# Mutating a minibinder against archease

The surface that this binder covered on the protein archease had two parts. A helical stretch presented phenylalanines and a leucine among acidic side chains, and a neighbouring strand with its flanking loops offered backbone groups, a lysine and a tyrosine.

Target sequence: MAREEETRYRYIEHPSDVGFEAYGTTLEELFANAAFAMYSFMTDVVEIETTETKEITVNAEDLYSLMFDWLDELLFLFESESLVIKEFDITVDESQFSISGKCRGGRFDPAKHESGIIVKAVTYNMMEIKKNEVWHARVVLDV

The binder was a helical miniprotein of 70 residues.

Starting sequence: QTEEEKRYIEIAKLLLYMIREARKLAERNPEAREEAEEIMEVIAEVLNELEEYADNEELRLLLERLRNQL

Modelled complex:
């Protein structure tokens, strides 16, 4: 919210968001590193013990919506189950725009683990996914 | 954890899901933003009711997350 003060100056409201660029030699690696990047804003992933397996399937209509739906599903699992995925045994089907696999992770416990930024949502804002020599993804998170 | 506590936990998770779907709808369809906000207001009212019964630690965490998402 902007504040109006004096004739000398005024403050303006500027949304404060965070973002990352992730890389991968394969799409599987890219999507795993994007997940790790998102989680790293939220907690110290290293502290989370790997204790659970979670079967994850995501289907989308293009590569951009696949990234969005992938990260959104992981964010939902964090919020609803306190689940942090650390090991990604996934397959990304570029022709069908789908991800499937058995992933492993552990439970975030706010009494034991470091709490980072509260991520409200994944966004399409400034999203970019491309391959030069390796895959690149830029994602902005609403915090 | 009692059967009643389990039901409240499931309701809280459903509300989290509904918030996510409302946000996704508004993100993809600007014309649906008013409808999404109305859904969020209803969820906020339900959240206020649930907080009166939050003796369970898991439920309290979920309700806090719901509040943060609103």
């Amino acid at each position: 919210m902007a504040r109006e003060e004096e004739t000398r100056y005024r403050y303006i409201e500027h949304p404060s968001d965070v973002g990352f660029e992730a890389y991968g030699t394969t799409l599987e690696e890219l999507f795993a590193n994007a997940a790790f990047a998102m989680y790293s804003f939220m907690t110290d992933v290293v502290e989370i013990e790997t204790t659970e397996t979670k079967e994850i399937t995501v289907n989308a209509e293009d590569l951009y919506s696949l990234m969005f739906d992938w990260l959104d599903e992981l964010l939902f699992l964090f919020e609803s189950e306190s689940l942090v995925i650390k090991e990604f045994d996934i397959t990304v089907d570029e022709s069908q725009f789908s991800i499937s696999g058995k992933c492993r992770g552990g439970r975030f416990d706010p009494a034991k683990h470091e709490s980072g930024i509260i991520v409200k949502a994944v966004t399409y804002n400034m999203m970019e996914i491309k391959k030069n020599e390796v895959w690149h993804a830029r994602v902005v998170l609403d915090v | 954890q009692t059967e009643e506590e389990k039901r409240y936990i499931e309701i809280a998770k459903l509300l989290l899901y509904m918030i996510r779907e409302a946000r996704k709808l508004a993100e993809r369809n600007p014309e649906a933003r008013e409808e999404a906000e109305e859904i969020m207001e209803v969820i906020a009212e339900v959240l206020n009711e649930l907080e009166e019964y939050a003796d369970n630690e898991e439920l309290r965490l979920l309700l806090e997350r719901l509040r943060n998402q609103l």

Every structure and binding outcome here was computed, with no affinity experiment behind it. Each candidate was made by mutating the parent, meaning the best binder up to that point, and was compared with it.

## Candidate 1: Leu16Ile, Glu27Gln, Arg65Asn, Gln69Leu

This set was predicted to be affinity-enhancing and became the parent. Ile16 lay against target Phe76 and Glu79, where leucine had met Glu79 and Ser80. Gln27 moved from target Tyr124 to Phe68 and Thr123, shedding a negative charge near an acidic surface. Asn65 kept only the arginine's hydrogen bond to the target Glu79 backbone, while Leu69 traded a backbone bond to target Val119 for packing on Glu79.

Binder Arg20 also gained a salt bridge to target Glu79, although binder Lys13 and Arg28 lost theirs. No single mutation could be credited.

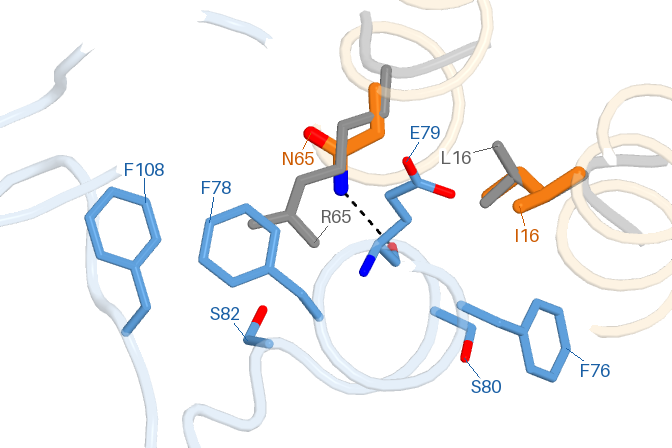
Arg65Asn and Leu16Ile near target Phe76, Glu79 and Ser80, with old side chains gray, new ones orange and target residues blue. Throughout, dashed lines are the polar contacts of just the one model drawn; the discussion ignores those that don't recur across predictions.

## Candidate 2: Lys13Met, Arg28Tyr, Asn68Asp, Leu69Lys

Computed binding strength was far lower than for the parent, which was kept. Lys13 had rested on target Ser80, Asn68 on Ile118, and Leu69 on Glu79 and Lys120, while Arg28 had no steady partner. The variant could not be placed reliably, so repulsion between Lys69 and target Lys120 was only a possibility.

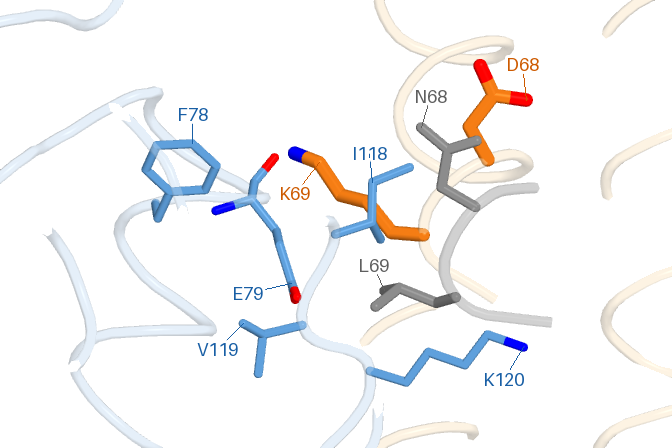
Leu69Lys and Asn68Asp, laid onto the parent's pose, near target Glu79, Ile118 and Lys120.

## Candidate 3: Arg23Tyr, Leu61Ile

Modelled binding after Arg23Tyr and Leu61Ile was better than the parent's, and both were carried forward. Arg23 had lain against target Lys120, a like charge. Tyr23 kept that contact and added target Ala121, so a neutral ring plausibly suited the strand better. Position 61 only grazed the target with either side chain. Near target Asp72, binder Glu21 lost an unfavorable approach and binder Lys24 lost a salt bridge.

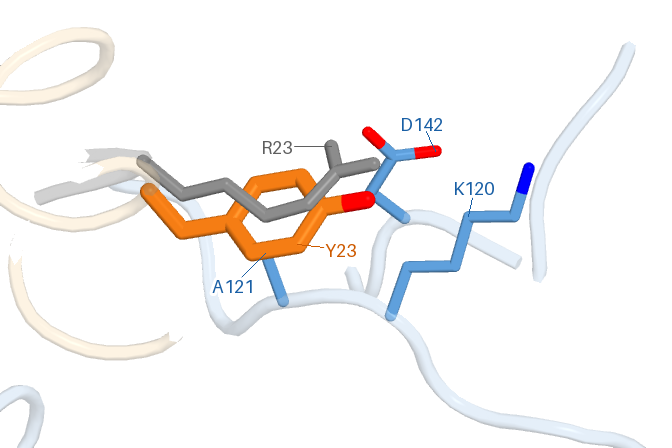
Arg23Tyr beside target Lys120, Ala121 and Asp142.

## Candidate 4: Asn48Glu, Asn65Arg

Swapped into the parent, Asn48Glu and Asn65Arg left predicted binding about the same and were not retained. Position 48 had no steady target contact. Arg65 added hydrogen bonds to target Ser82 and the Phe78 backbone, and packed against Glu79 and Ser82. The cost of ordering a long, flexible side chain may have offset these gains.

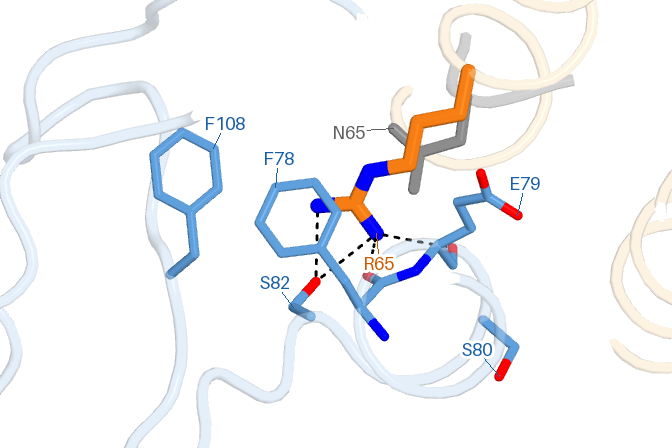
Asn65Arg beside target Phe78, Glu79 and Ser82.

## Candidate 5: Arg33Lys, Glu57Pro

With Arg33Lys and Glu57Pro, computed binding improved, and this candidate became the parent. Neither position held a steady target contact before or after, so the contacts did not explain the gain. Proline early in helix 3 might have steadied the binder's fold, but it was not tested alone.

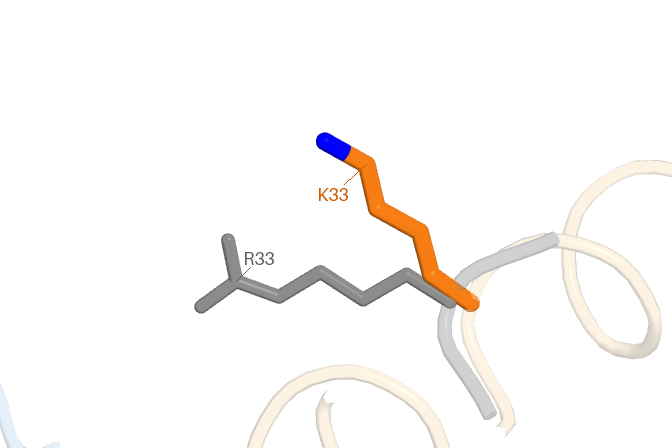
Arg33Lys, with no target residue close enough to draw.

## Candidate 6: Ile16Leu, Leu69Val

Ile16Leu and Leu69Val loosened the binder's predicted grip, and the parent stayed. Leu16 touched target Phe76, Glu79 and Ser80, just as isoleucine had. Leu69 had packed against target Glu79, whereas the shorter valine merely brushed Glu79, Val119 and Lys120. Lost reach at 69 or altered shape at 16 could have mattered, despite new contacts between binder Gln27 and target Tyr124.

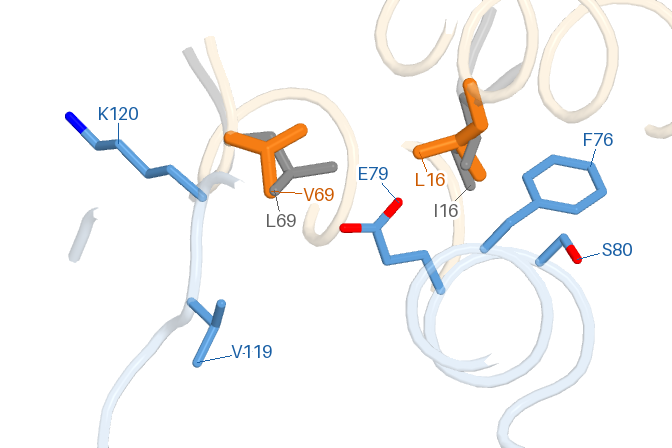
Ile16Leu and Leu69Val near target Phe76, Glu79 and Lys120.

## Candidate 7: Glu45Lys, Glu64Gln

Glu45Lys and Glu64Gln were predicted to be roughly affinity-neutral and were left behind. Neither site engaged the target steadily in either form. Making the binder more positive away from the contacts apparently did little, even opposite an acidic patch.

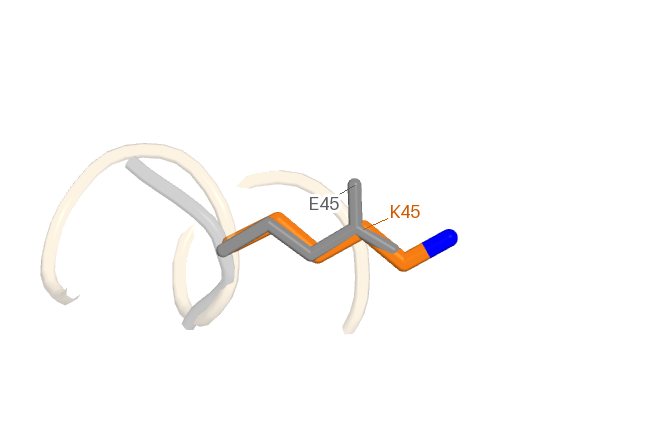
Glu45Lys, with no target residue within drawing range.

## Candidate 8: Lys6Glu, Asp55Lys

Modelled binding strength with Lys6Glu and Asp55Lys seemed level with that of the parent, which remained. These opposite charge reversals, in helix 1 and a loop, neither made nor broke a lasting target contact.

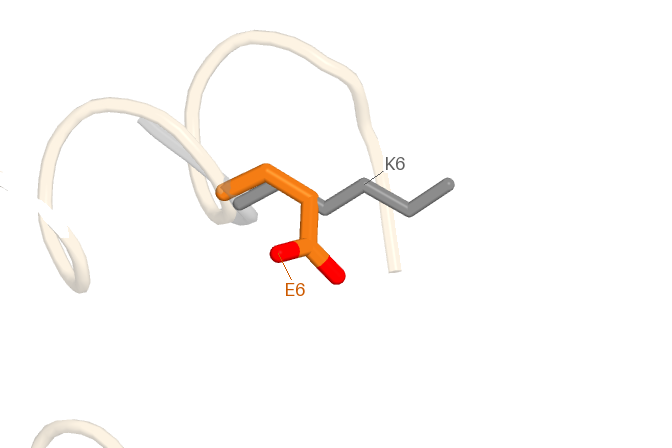
Lys6Glu, with no target residue near enough to show.

## Candidate 9: Ile16Glu, Arg28Ala

Predicted binding after Ile16Glu and Arg28Ala was far worse than the parent's, and both were discarded. In this parent, Ile16 sat against target Phe76, Glu79 and Ser80, while Arg28 lay on target Phe68 and formed a salt bridge with Asp69. No dependable pose emerged for the variant. A carboxylate beside target Glu79 and the loss of the arginine's contacts were both plausible causes.

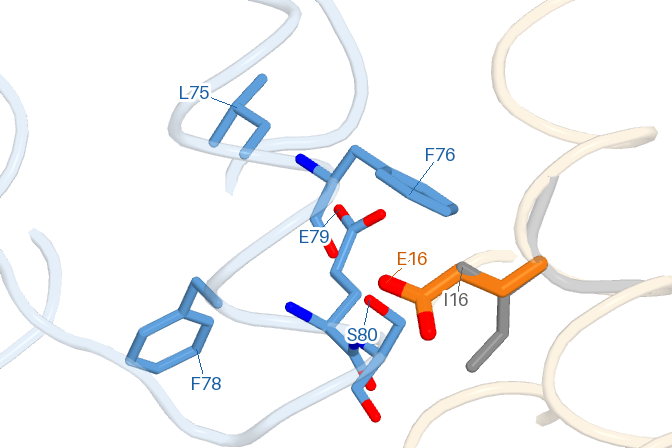
Ile16Glu, laid onto the parent's pose, near target Phe76, Glu79 and Ser80.

## Candidate 10: Ile16Leu, Tyr17Asp, Arg20Lys, Arg28Leu

Introduced into the parent, these mutations severely impaired computed binding and were dropped. Leu16 kept the same partners, but Asp17 scarcely reached target Phe76, on which the tyrosine had rested. Lys20 still lay along target Leu75 and Phe76, yet lacked the arginine's salt bridges to Asp72 and Glu79 and its bond to the Lys120 backbone. Leu28 lost hold of target Phe68 and Asp69. At position 20, a single amino group apparently could not replace arginine's broad guanidinium, which can serve several partners at once.

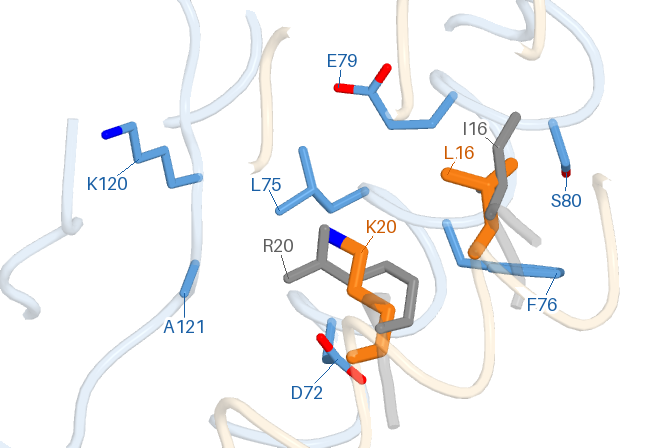
Arg20Lys and Ile16Leu near target Asp72, Phe76 and Glu79.

## Candidate 11: Lys13Arg, Tyr17Gln, Arg28Lys, Leu69Phe

Predicted binding suffered greatly under this set, so the parent was kept. Arg13 bonded to the target Ser80 backbone, Gln17 still met Phe76 but without a ring, and Phe69 packed on Glu79 and Lys120. Lys28 left target Phe68 and Asp69 for Tyr124. The binder's unmutated Arg20 gained a salt bridge to target Glu73 but lost its Glu79 bridge, Leu75 packing and Lys120 backbone bond. That indirect disruption may have contributed.

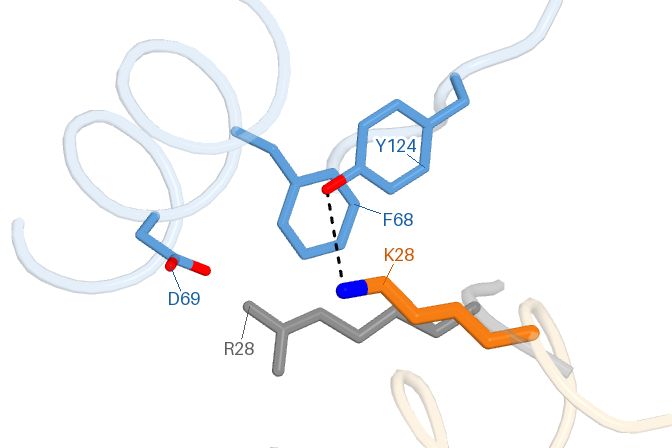
Arg28Lys beside target Phe68, Asp69 and Tyr124.

## Candidate 12: Lys13Trp, Asn65His

Lys13Trp and Asn65His greatly loosened the modelled grip and were rejected. Lys13 had touched target Ser80, and Asn65 had bonded to the target Glu79 backbone. Two rings might have crowded this end of the target helix, but the variant's placement was too uncertain to tell.

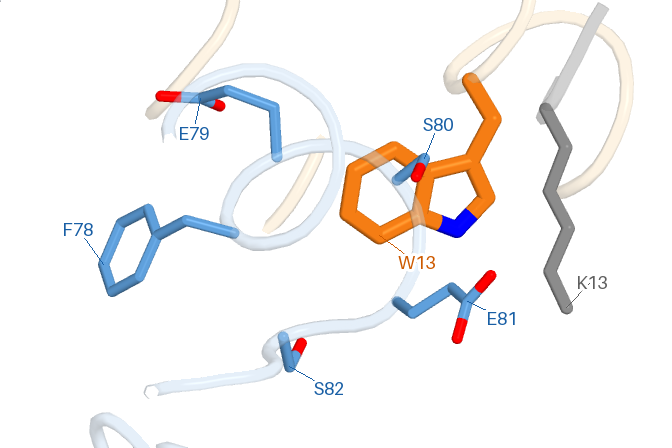
Lys13Trp near target Glu79, Ser80 and Glu81.

## Candidate 13: Glu5Asp, Val46Gly

Glu5Asp and Val46Gly were computed to be about affinity-neutral and were not adopted. Neither position had a steady target partner before or after. Glycine often destabilizes helices, but no such cost in helix 2 showed in this outcome.

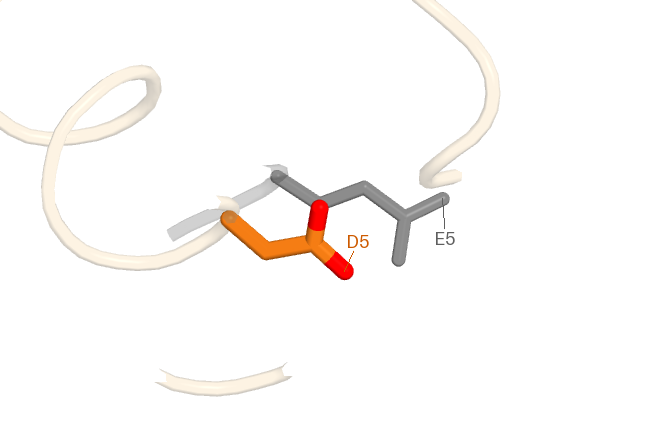
Glu5Asp, with no target residue close enough to appear.

## Candidate 14: Ile16Leu, Arg28Lys

Expected binding strength with Ile16Leu and Arg28Lys was lower than for the parent, which stayed. Leu16 kept target Glu79 and Ser80 but lost Phe76. Lys28 only skimmed target Asp69 and Tyr124, without the arginine's salt bridge or Phe68 packing. Both mutations were conservative, yet each gave up an aromatic neighbour, which probably contributed.

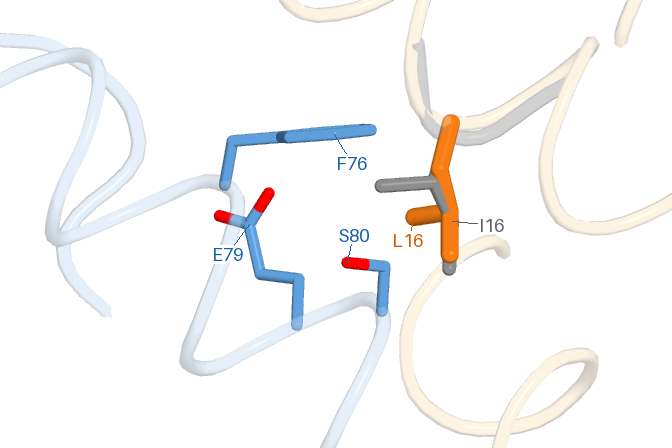
Ile16Leu beside target Phe76, Glu79 and Ser80.

## Candidate 15: Gln27Met, Leu69Ser

Modelled binding after Gln27Met and Leu69Ser was worse than the parent's, and neither was kept. Met27 retained target Phe68 and Thr123 and added Tyr124. Ser69 replaced leucine's packing against target Glu79 with a hydrogen bond. Together with the valine result, this suggested a cost to shortening position 69, though neither candidate isolated it.

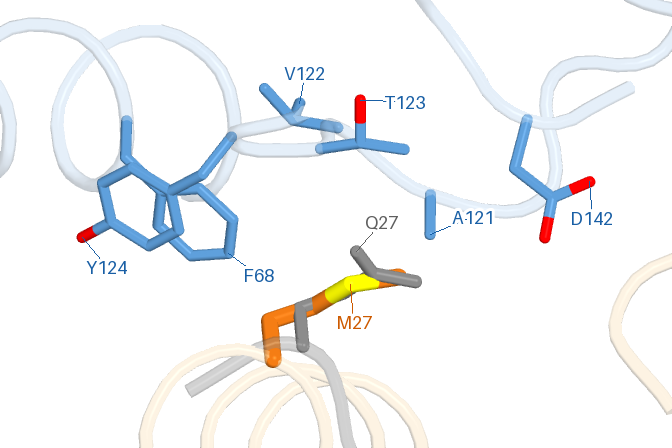
Gln27Met near target Phe68, Thr123 and Tyr124.

## Candidate 16: Leu14Met, Arg28Lys, Asn29His, Ile61Gln

Placed in the parent, these mutations hardly altered predicted binding and were not carried forward. Positions 14 and 29 had no steady target contact, and 61 remained marginal. Here Lys28 preserved the packing on target Phe68 and the bridge to Asp69, and added Tyr124. Lysine therefore seemed tolerable at 28, casting more suspicion on Ile16Leu in candidate 14.

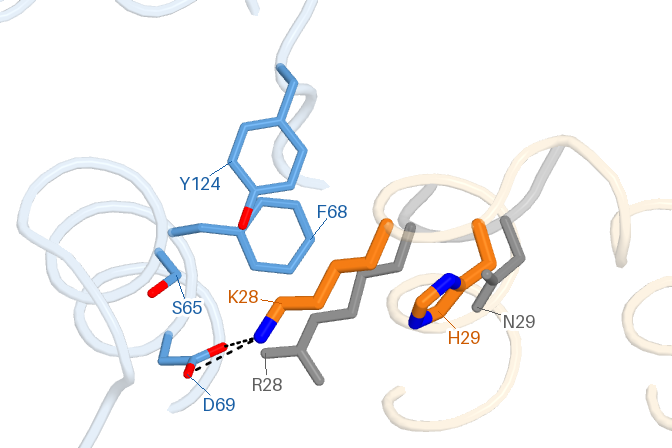
Arg28Lys and Asn29His near target Phe68, Asp69 and Tyr124.

## Candidate 17: Lys13Arg, Ile16Met, Tyr17Phe, Arg20Pro

Computed binding suffered heavily with this set, and the parent remained. The original side chains had covered the target helix from Asp72 to Ser80, whereas the variant found no trustworthy pose. Arg20Pro was the likeliest cause, since it removed the arginine's salt bridges and put a helix breaker inside helix 1, but its effect was not separated from the others.

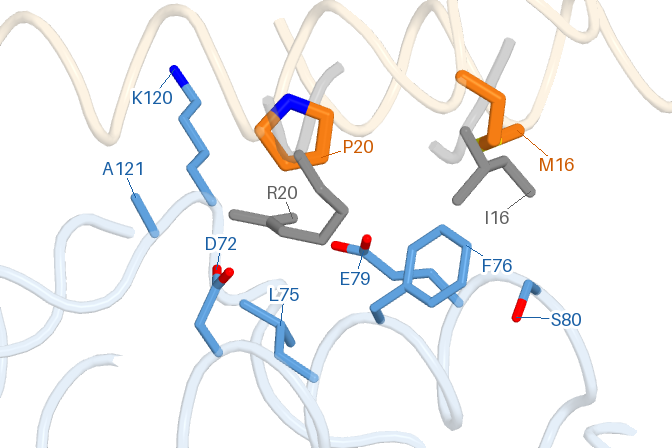
Arg20Pro and Ile16Met near target Asp72, Phe76 and Glu79.

## Candidate 18: Ile16Leu, Tyr23His, Arg28Lys, Leu47Met

These mutations left the predicted grip much looser and were discarded. Leu16 lost target Phe76, and the smaller His23 kept Ala121 but lost Lys120. Lys28 held target Phe68 and Asp69, and position 47 stayed out of steady contact. Thinner packing at 16 and 23 was thus the more plausible explanation.

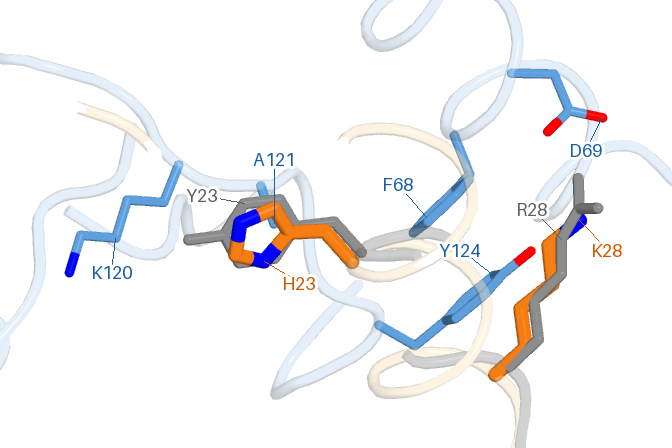
Arg28Lys and Tyr23His near target Phe68, Asp69, Lys120 and Ala121.

## Candidate 19: Arg20Asn, Arg28Phe

Arg20Asn and Arg28Phe were predicted to be strongly affinity-reducing, and the parent stood. Asn20 retained only target Phe76, and Phe28 found no steady partner. The arginines' salt bridges to target Asp69, Asp72 and Glu79 vanished, and binder Glu21 came close to the like-charged Asp72. Lost charge complementarity probably accounted for much of the decline.

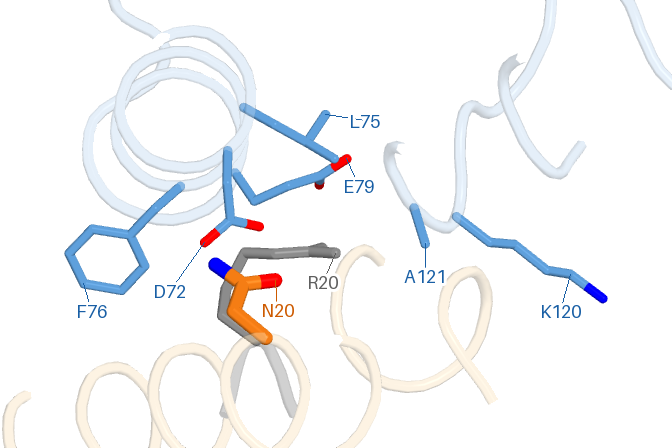
Arg20Asn near target Asp72, Phe76 and Glu79.

## What the predictions favored against archease

Candidate 5 was the best design overall, with a confidently modelled interface and far better predicted binding than the start. It carried Leu16Ile, Arg23Tyr, Glu27Gln, Arg33Lys, Glu57Pro, Leu61Ile, Arg65Asn and Gln69Leu.

Final sequence: QTEEEKRYIEIAKLLIYMIREAYKLAQRNPEAKEEAEEIMEVIAEVLNELEEYADNPELRILLENLRNLL

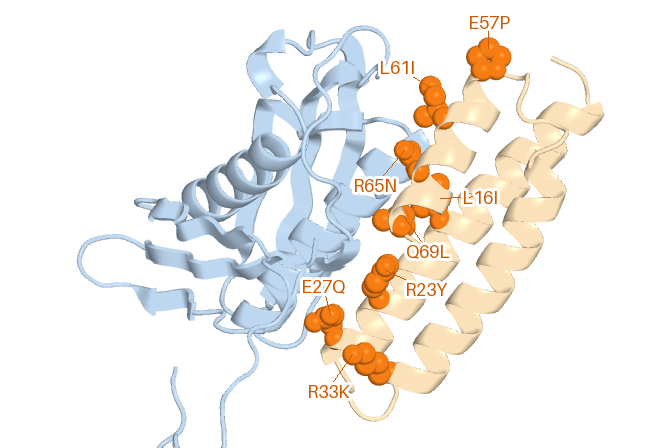
The final complex, with the target pale blue, the binder pale orange and side chains that differ from the start as orange spheres.

Because mutations always came in groups, preferences at single positions were inferences. Binder helix 1 carried most of the interface, and the predictions favored long, positive side chains that could lie across the target's nonpolar residues and reach its acids. Arg20 was central, spanning target Leu75 and Phe76 while bonding to Asp72, Glu79 and the Lys120 backbone. Arg28 paired target Phe68 with Asp69, a job lysine did less consistently, and Lys24 packed on target Phe68 and Asp72.

Around these, the models favored neutral packing: Ile16 and Tyr17 on target Phe76, Tyr23 on target Lys120 and Ala121, and Gln27 on target Phe68 and Thr123. Binder Lys13 and Leu62 met target Ser80, and Asn68 met target Ile118. Beside target Glu79, leucine was preferred at 69, while asparagine or arginine served at 65.

The predictions argued against replacing Arg20, placing acids at 16 or 17, exchanging Ile16 for leucine, removing the charge at 28, shrinking 23 or 69, or putting rings at 13 and 65 together. Charge changes away from the interface mostly left predicted binding where it was.